Tuning a nanobody against a bacterial colicin

The starting design is a 117-residue nanobody that has no well-defined position on its target, a bacterial colicin (the sequence may represent a single domain). All structures and effects on binding described here are computed by a structure prediction model, and none is measured in a laboratory.

Target sequence: MKSIPHWLRIWIQSALIGEIYPSIRAIAVKFTDSKEFTLRYYLEKEPTDFDRESCSMVMTEILANTSSKEEIKKVKEECFFSDKLLRDIDVLDGLVFARREYEIEK

Starting nanobody: QLQLVESGGGLVQAGGSLRLSCTASGSYNSIGWFRQGPGKEREFVAVINARGGNTYYVDSVKGRFTISRDNAKNTLYLQMNSLKSEDTAVYYCAARTRIGLRNKMYWGKGTRVTVSS

Computed backbone of the complex, before any changes:
Amino acid sequence: MKSIPHWLRIWIQSALIGEIYPSIRAIAVKFTDSKEFTLRYYLEKEPTDFDRESCSMVMTEILANTSSKEEIKKVKEECFFSDKLLRDIDVLDGLVFARREYEIEK
Amino acid sequence: QLQLVESGGGLVQAGGSLRLSCTASGSYNSIGWFRQGPGKEREFVAVINARGGNTYYVDSVKGRFTISRDNAKNTLYLQMNSLKSEDTAVYYCAARTRIGLRNKMYWGKGTRVTVSS
């Protein structure tokens, strides 16, 4: 997770405590040099309003902890259905969560 | 359950100012303002941490909007200055709070802001 600053990684992990539920397969993040932050959920089913609200809840907590020195300029929330193997998904700048999947085949 | 009640919306000319208020019926971890413009998705506007006063502003409102709170009144404010037509939206107050081991998001019903040119 080479482009995610340590201060942001801490807030992401803190915000995820208690927010993981079974249909989340993976959560990927991206943070650009222009300070755009993306939070992406990979779900095992087509996203619902519950899933989008859950992503917004995590994003809200991350943003509430930012300081003026650690500014995020833009945010993007993404919720995608994916049936790909976890090794084949786009991990962006890295995963902050990956569900253990026992029945993965090629 | 946490109740959030917004007020202060209305019609204002471009360049004008409005102050939004949101009164909460209980405690929260973080609270903020969101908006949804015509035909657009809901977006973050400003968020404030209940503990330390850390703030976030979406880039398009920086320098024009100020989020603040009055803890004695359990009220959140959004001072909106130098309003532009693209600020036209329904503005929502939303709070994240912990109930036992769970976090939950509560939303107000929204207050409409219309900025005319």

Residues are numbered sequentially along each chain, without an antibody numbering scheme. Each step makes one change to the template, meaning the best design so far.

Q: Binder residue N103 has no reliable contacts, since the starting pose is uncertain. What does N103L do?

A: Predicted affinity is lower, and the template stays as it is. The variant has no settled pose either, so contacts cannot explain the drop.

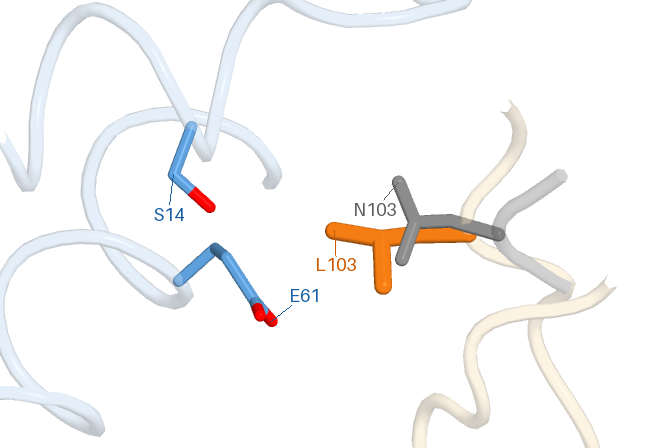
N103L near target S14 and E61, with the old binder laid onto the new pose, the old side chain gray, the new one orange and target residues blue. Throughout, dashed lines are the polar contacts of just the one model drawn; a bond that most other predictions lack is treated as absent in the text.

Q: Y56V trades a large aromatic side chain on the binder, also without defined partners, for a small branched one. How does it fare?

A: The change lowers predicted affinity and is set aside. The nanobody's placement remains uncertain, leaving no interface to interpret.

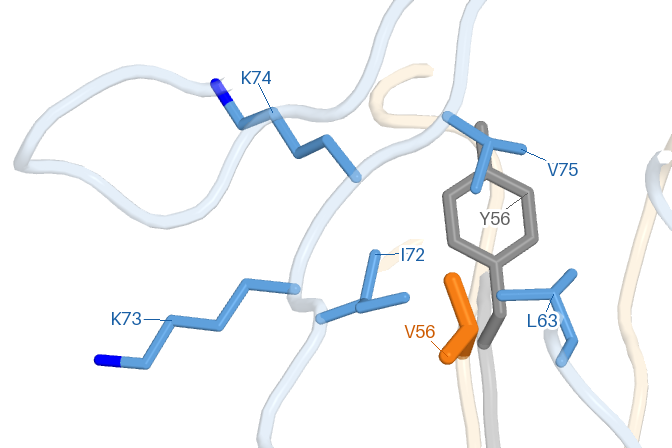
Y56V near target L63 and I72 to V75, with the old binder laid onto the new pose.

Q: Y56I replaces the same tyrosine with a side chain one carbon larger than valine. What follows?

A: Again predicted affinity is lower than the template's, so Y56 stays. No dependable pose emerges to show why.

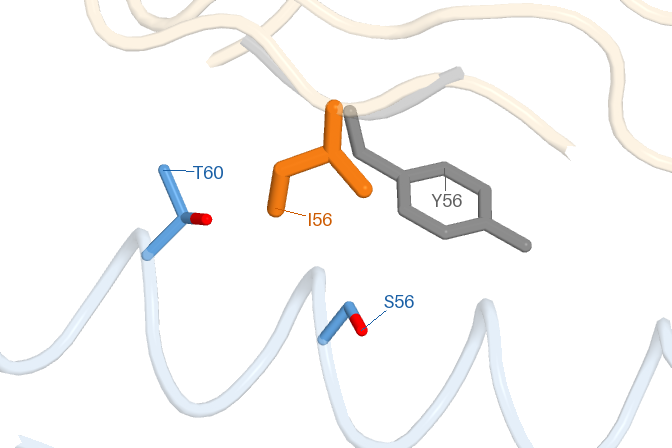
Y56I near target S56 and T60, with the old binder laid onto the new pose.

Q: R96L exchanges a long, charged binder residue, whose contacts are likewise undefined, for a hydrophobic one. What is the effect?

A: Predicted affinity is far higher, and R96L enters the template. The nanobody now takes a defined pose, with L96 against M57, T60 and E61 on a target helix. Leucine probably suits the nonpolar surface formed by the methionine, the threonine's methyl group and the glutamate's carbon chain.

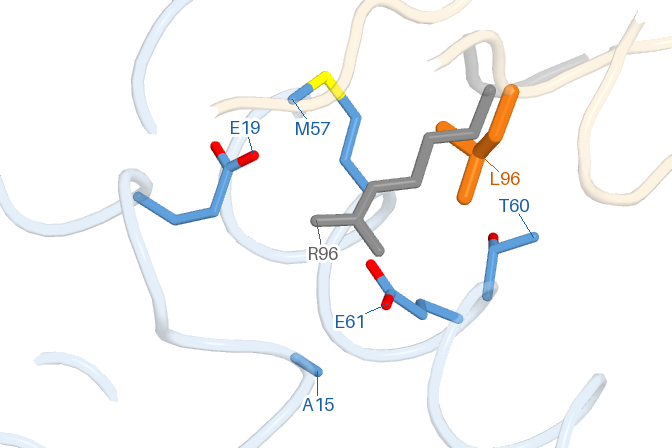
R96L with target A15, E19, M57, T60 and E61.

Q: In this template, binder N103 hydrogen bonds to target E61 and makes a backbone hydrogen bond to target E19. What does N103L do here?

A: Predicted affinity is about the same, and the change is not kept. L103 retains the backbone bond and rests against target E19, M57 and E61, but gives up the hydrogen bond to E61. The added packing and the lost bond may roughly cancel.

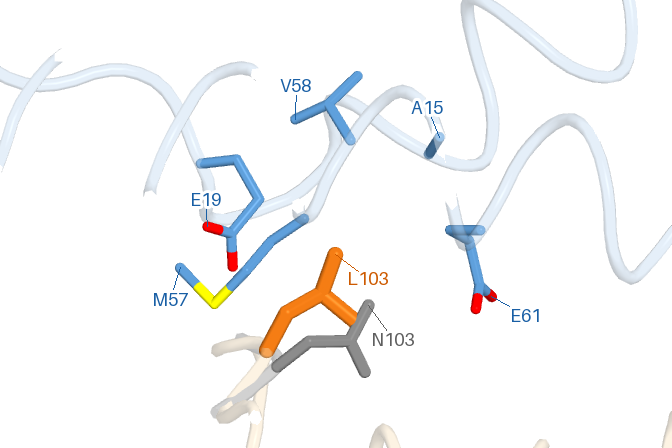
N103L with target A15, E19, M57, V58 and E61.

Q: Binder Y56 now lies against target L63 and I72. How does Y56V fare in this setting?

A: The variant has lower predicted affinity, so tyrosine remains. Valine only grazes target L63 and T66, and binder F44 loses its packing against target M59, T60 and V75. Valine seems too short to bridge the target helix and the following loop as the ring does.

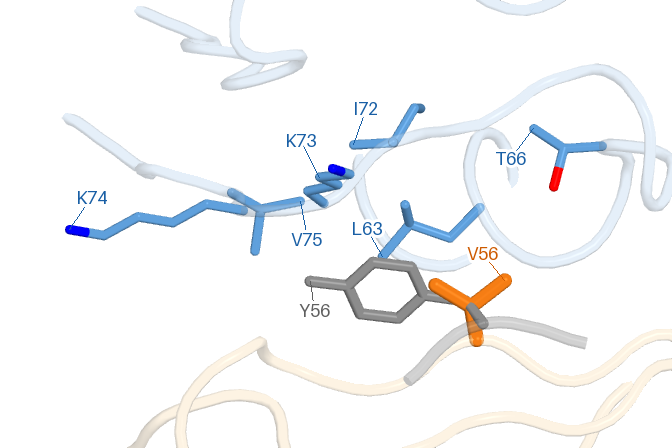
Y56V with target L63, T66 and I72 to V75.

Q: Binder M105 sits against target M57 and T60. What comes of M105L?

A: Predicted affinity is far lower, and the template is unchanged. The nanobody no longer has a reliable pose. Both residues are hydrophobic, so the likely problem is shape: branched leucine may not fit where a slender, flexible chain does.

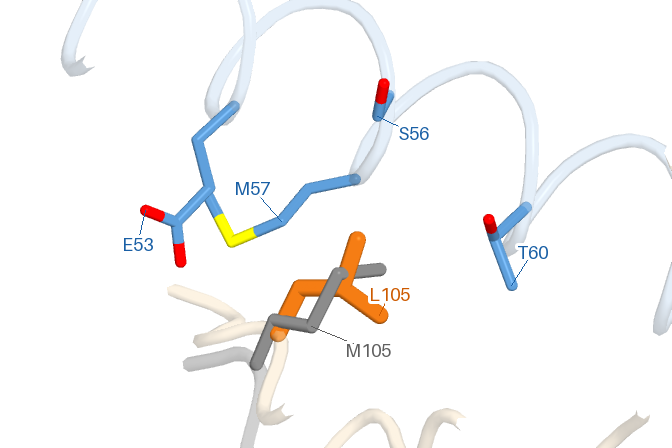
M105L with target E53, S56, M57 and T60.

Q: M105R puts a positive charge in place of that same methionine beside target M57 and T60. What happens?

A: This raises predicted affinity, and M105R joins the template. R105 forms a salt bridge with target E53, hydrogen bonds to S56 and T60, and lies along S56 and M57. Its unbranched stem plausibly stands in for methionine while its tip reaches polar partners. Elsewhere, binder N49 gains a hydrogen bond to target N65, binder Y56 gains one to the backbone of target I72, and binder F44 loses contact with target M59, T60 and V75.

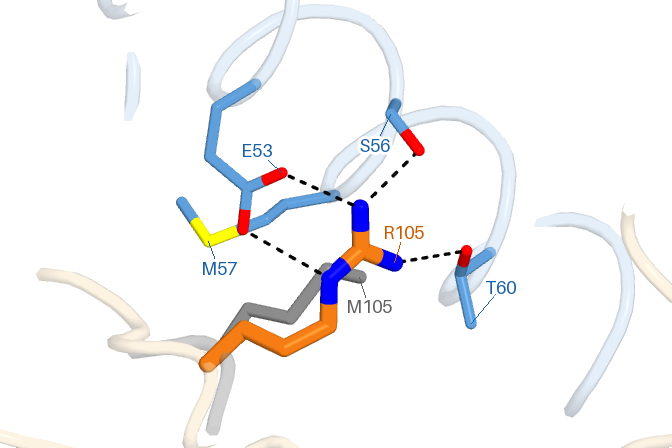
M105R with target E53, S56, M57 and T60.

Q: Binder V47 touches target L63 and A64, near the end of the helix. What does the bulkier V47F do?

A: Predicted affinity comes out far lower, so valine stays. F47 touches the same target residues, but the hydrogen bonds from binder N49 to target N65 and from binder Y56 to the target I72 backbone disappear. The ring may wedge the surfaces apart without reaching any new partner.

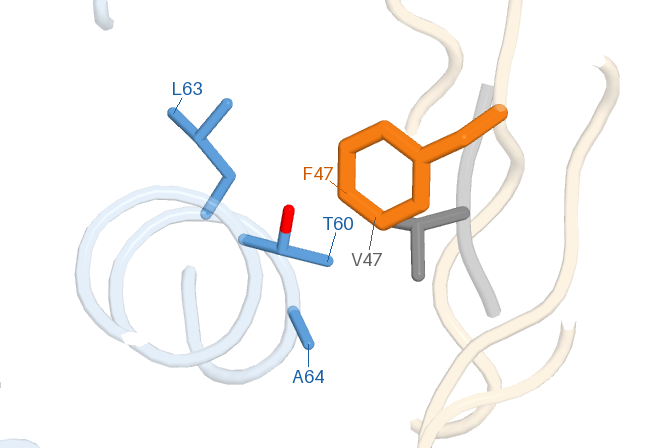
V47F with target T60, L63 and A64.

Q: Binder R105 engages target E53, S56, M57 and T60. What is the result of R105Q, which is polar but shorter and uncharged?

A: With glutamine, predicted affinity is far lower, and R105 is retained. The pose becomes uncertain. Glutamine cannot make the salt bridge, and it presumably also lacks the nonpolar packing that lets uncharged methionine hold a pose.

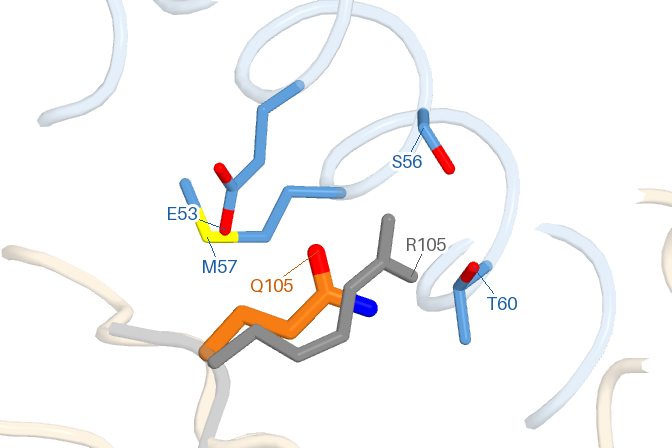
R105Q with target E53, S56, M57 and T60.

Q: In the current template, binder N103 has only its backbone hydrogen bond to target E19. What does N103L do now?

A: Predicted affinity is far higher, and N103L is carried forward. L103 keeps the backbone bond and nestles among target E19, M57, V58 and E61. This time there is no hydrogen bond to E61 to forfeit, and leucine also reaches V58. That may explain why the same change fares so differently once R105 is present.

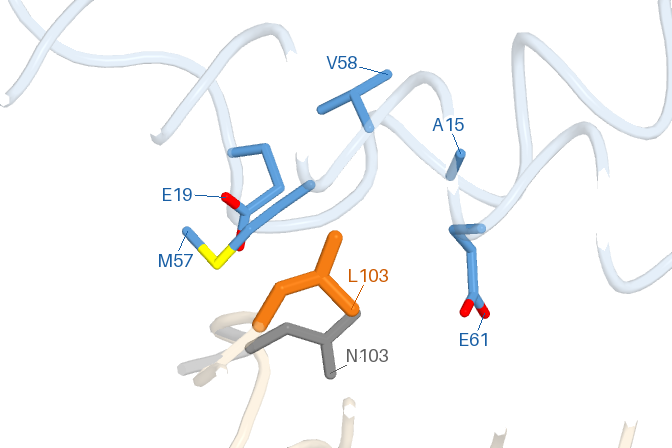
N103L with target A15, E19, M57, V58 and E61.

Q: Binder T97, next to L96, makes no lasting contact with the target. What happens when T97G removes its side chain?

A: Predicted affinity barely moves, and the template keeps T97. Glycine has no consistent partner either, suggesting that this side chain contributes little to the interface.

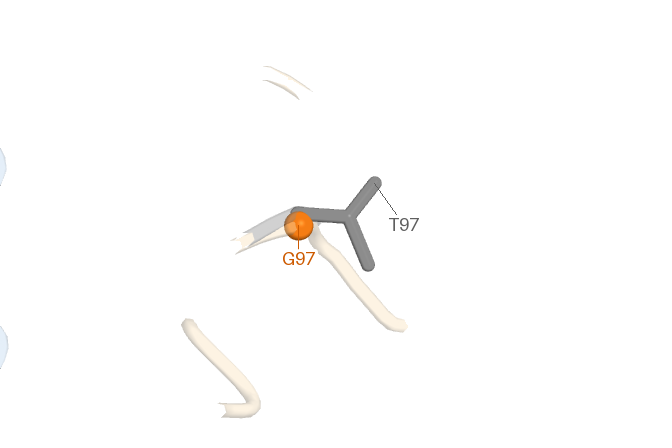
T97G, with no target residue close enough to be drawn.

Q: Binder G52 also has no lasting target contact. What happens when G52T adds a side chain?

A: The result is higher predicted affinity, and G52T becomes part of the template. T52 does not consistently touch the target, so contacts do not explain the gain. One possibility is that replacing glycine makes this binder loop less flexible.

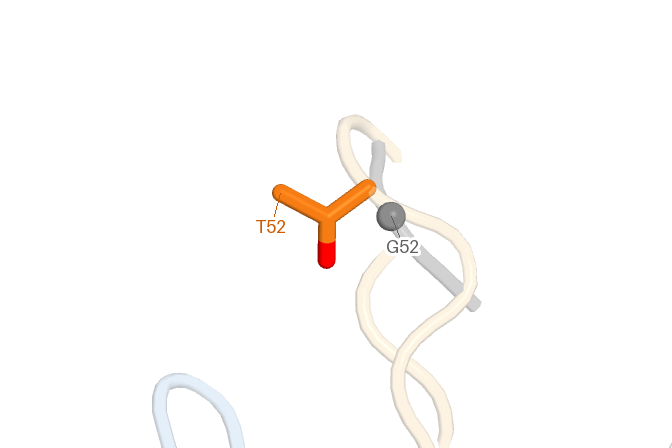
G52T, with no target residue close enough to be drawn.

Q: Binder R105 pairs with target E53, hydrogen bonds to S56 and T60, and lies along S56 and M57. How does R105K, which preserves the charge, compare?

A: Predicted affinity is far lower, so arginine stays. K105 keeps the E53 salt bridge and the M57 contact but loses S56 and T60. Binder L103 also loses target V58, although binder R102 gains a salt bridge with target E19 and a hydrogen bond to the backbone of target G18. Charge alone appears insufficient, probably because lysine's small tip cannot span the partners of arginine's broad guanidinium group.

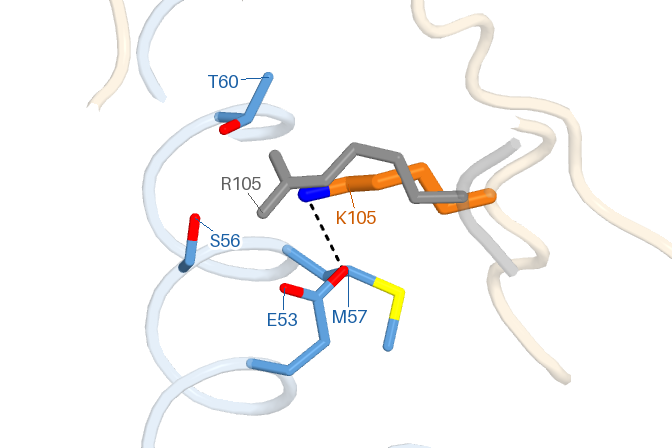
R105K with target E53, S56, M57 and T60.

Q: Binder L103 fits among target E19, M57, V58 and E61, with a backbone bond to E19. What does L103K do?

A: Predicted affinity is essentially level, and leucine remains. K103 keeps the backbone bond, lies against target A15, E19, M57 and E61, and adds a salt bridge with E61 and a hydrogen bond to the A15 backbone. Binder N49 also picks up contact with target A64. However, the V58 contact goes, and binder R98 loses its hydrogen bonds to the backbone of target S14 and I17. The gains and losses seem to balance.

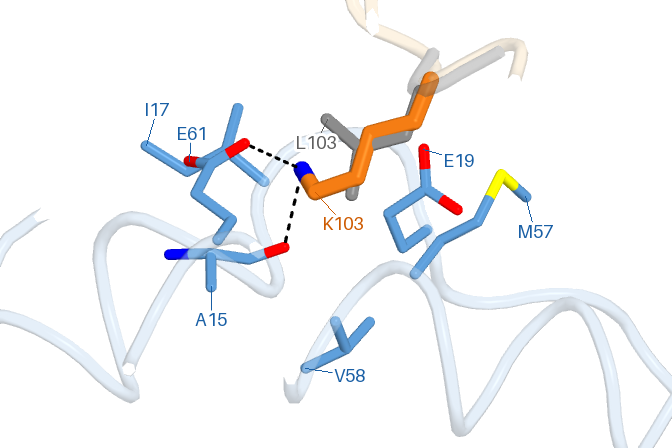
L103K with target A15, I17, E19, M57, V58 and E61.

Q: Binder L101 only brushes the target loop at I17, G18 and E19. What is the effect of L101P, which restricts the backbone?

A: There is little difference in predicted affinity, and the change is left out. Proline skims the same residues, so neither side chain seems to bear much of the interface.

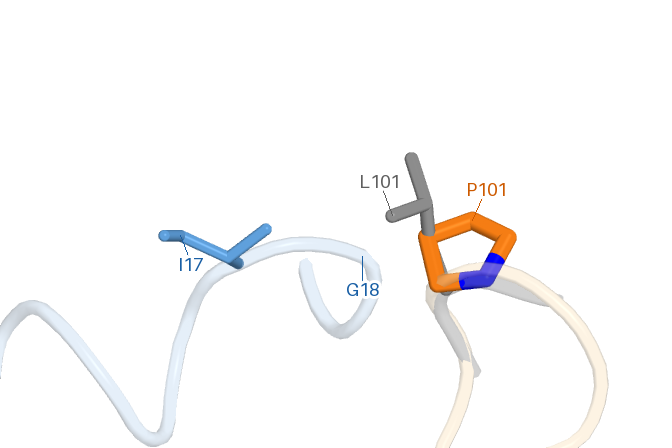
L101P with target I17 and G18.

Q: Binder K104 makes glancing contact with target M57. What does the aromatic replacement K104F do?

A: Predicted affinity stays about the same, so the template keeps K104. F104 hardly reaches M57 either. This side chain probably points mostly away from the surface that its neighbors engage.

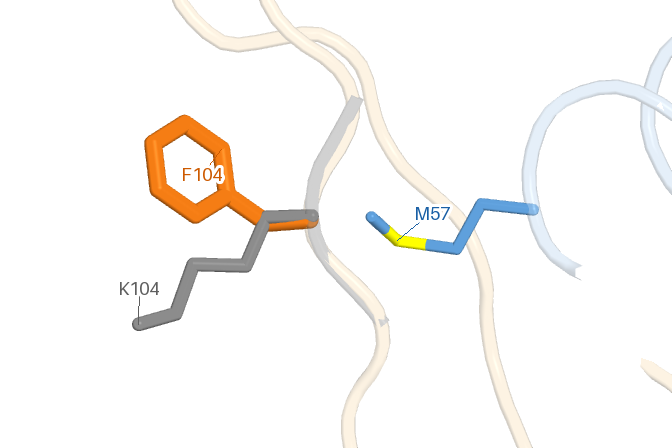
K104F with target M57.

The best design overall is G52T/R96L/N103L/M105R, with a confidently modelled interface and far higher predicted affinity than the start.

Final nanobody: QLQLVESGGGLVQAGGSLRLSCTASGSYNSIGWFRQGPGKEREFVAVINARTGNTYYVDSVKGRFTISRDNAKNTLYLQMNSLKSEDTAVYYCAALTRIGLRLKRYWGKGTRVTVSS

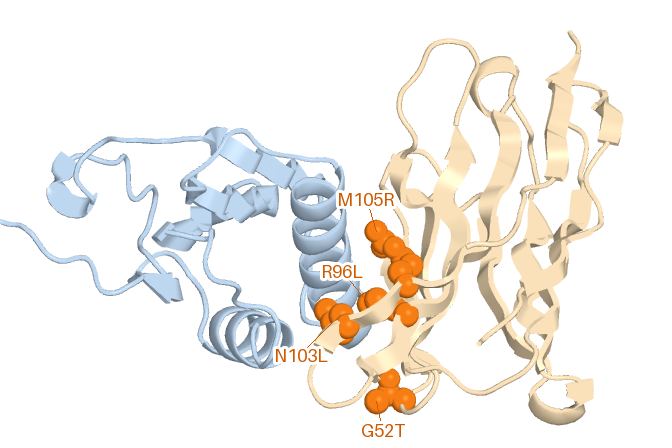
The final complex, with the target pale blue, the binder pale orange and the side chains that differ from the start as orange spheres.

The predictions favor a binder that covers the target helix from E53 to N65 and reaches the loops beside it. Around target M57, they favor leucine at binder position 96 and, once R105 is present, leucine at 103, where lysine does about as well. At binder position 105 they favor arginine, which combines packing with bonds to target E53, S56 and T60. Methionine is workable there, while leucine, glutamine and lysine each lower predicted affinity sharply.

Toward target L63, A64 and I72, the predictions favor a small valine at binder position 47 and a tyrosine at 56, so extra bulk at the first and small branched residues at the second are best avoided. Threonine is preferred to glycine at binder position 52 for reasons the contacts do not show, and the changes tried at 97, 101 and 104 make little difference.

The modelled interface also includes binder R98, which pairs with target E61 and bonds to the backbone of S14 and I17. Binder N49 and N54 hydrogen bond along target A64 to T66, and binder F44 rests on target L63. No step varies these positions, so the case for keeping their side chains rests on the predicted contacts alone.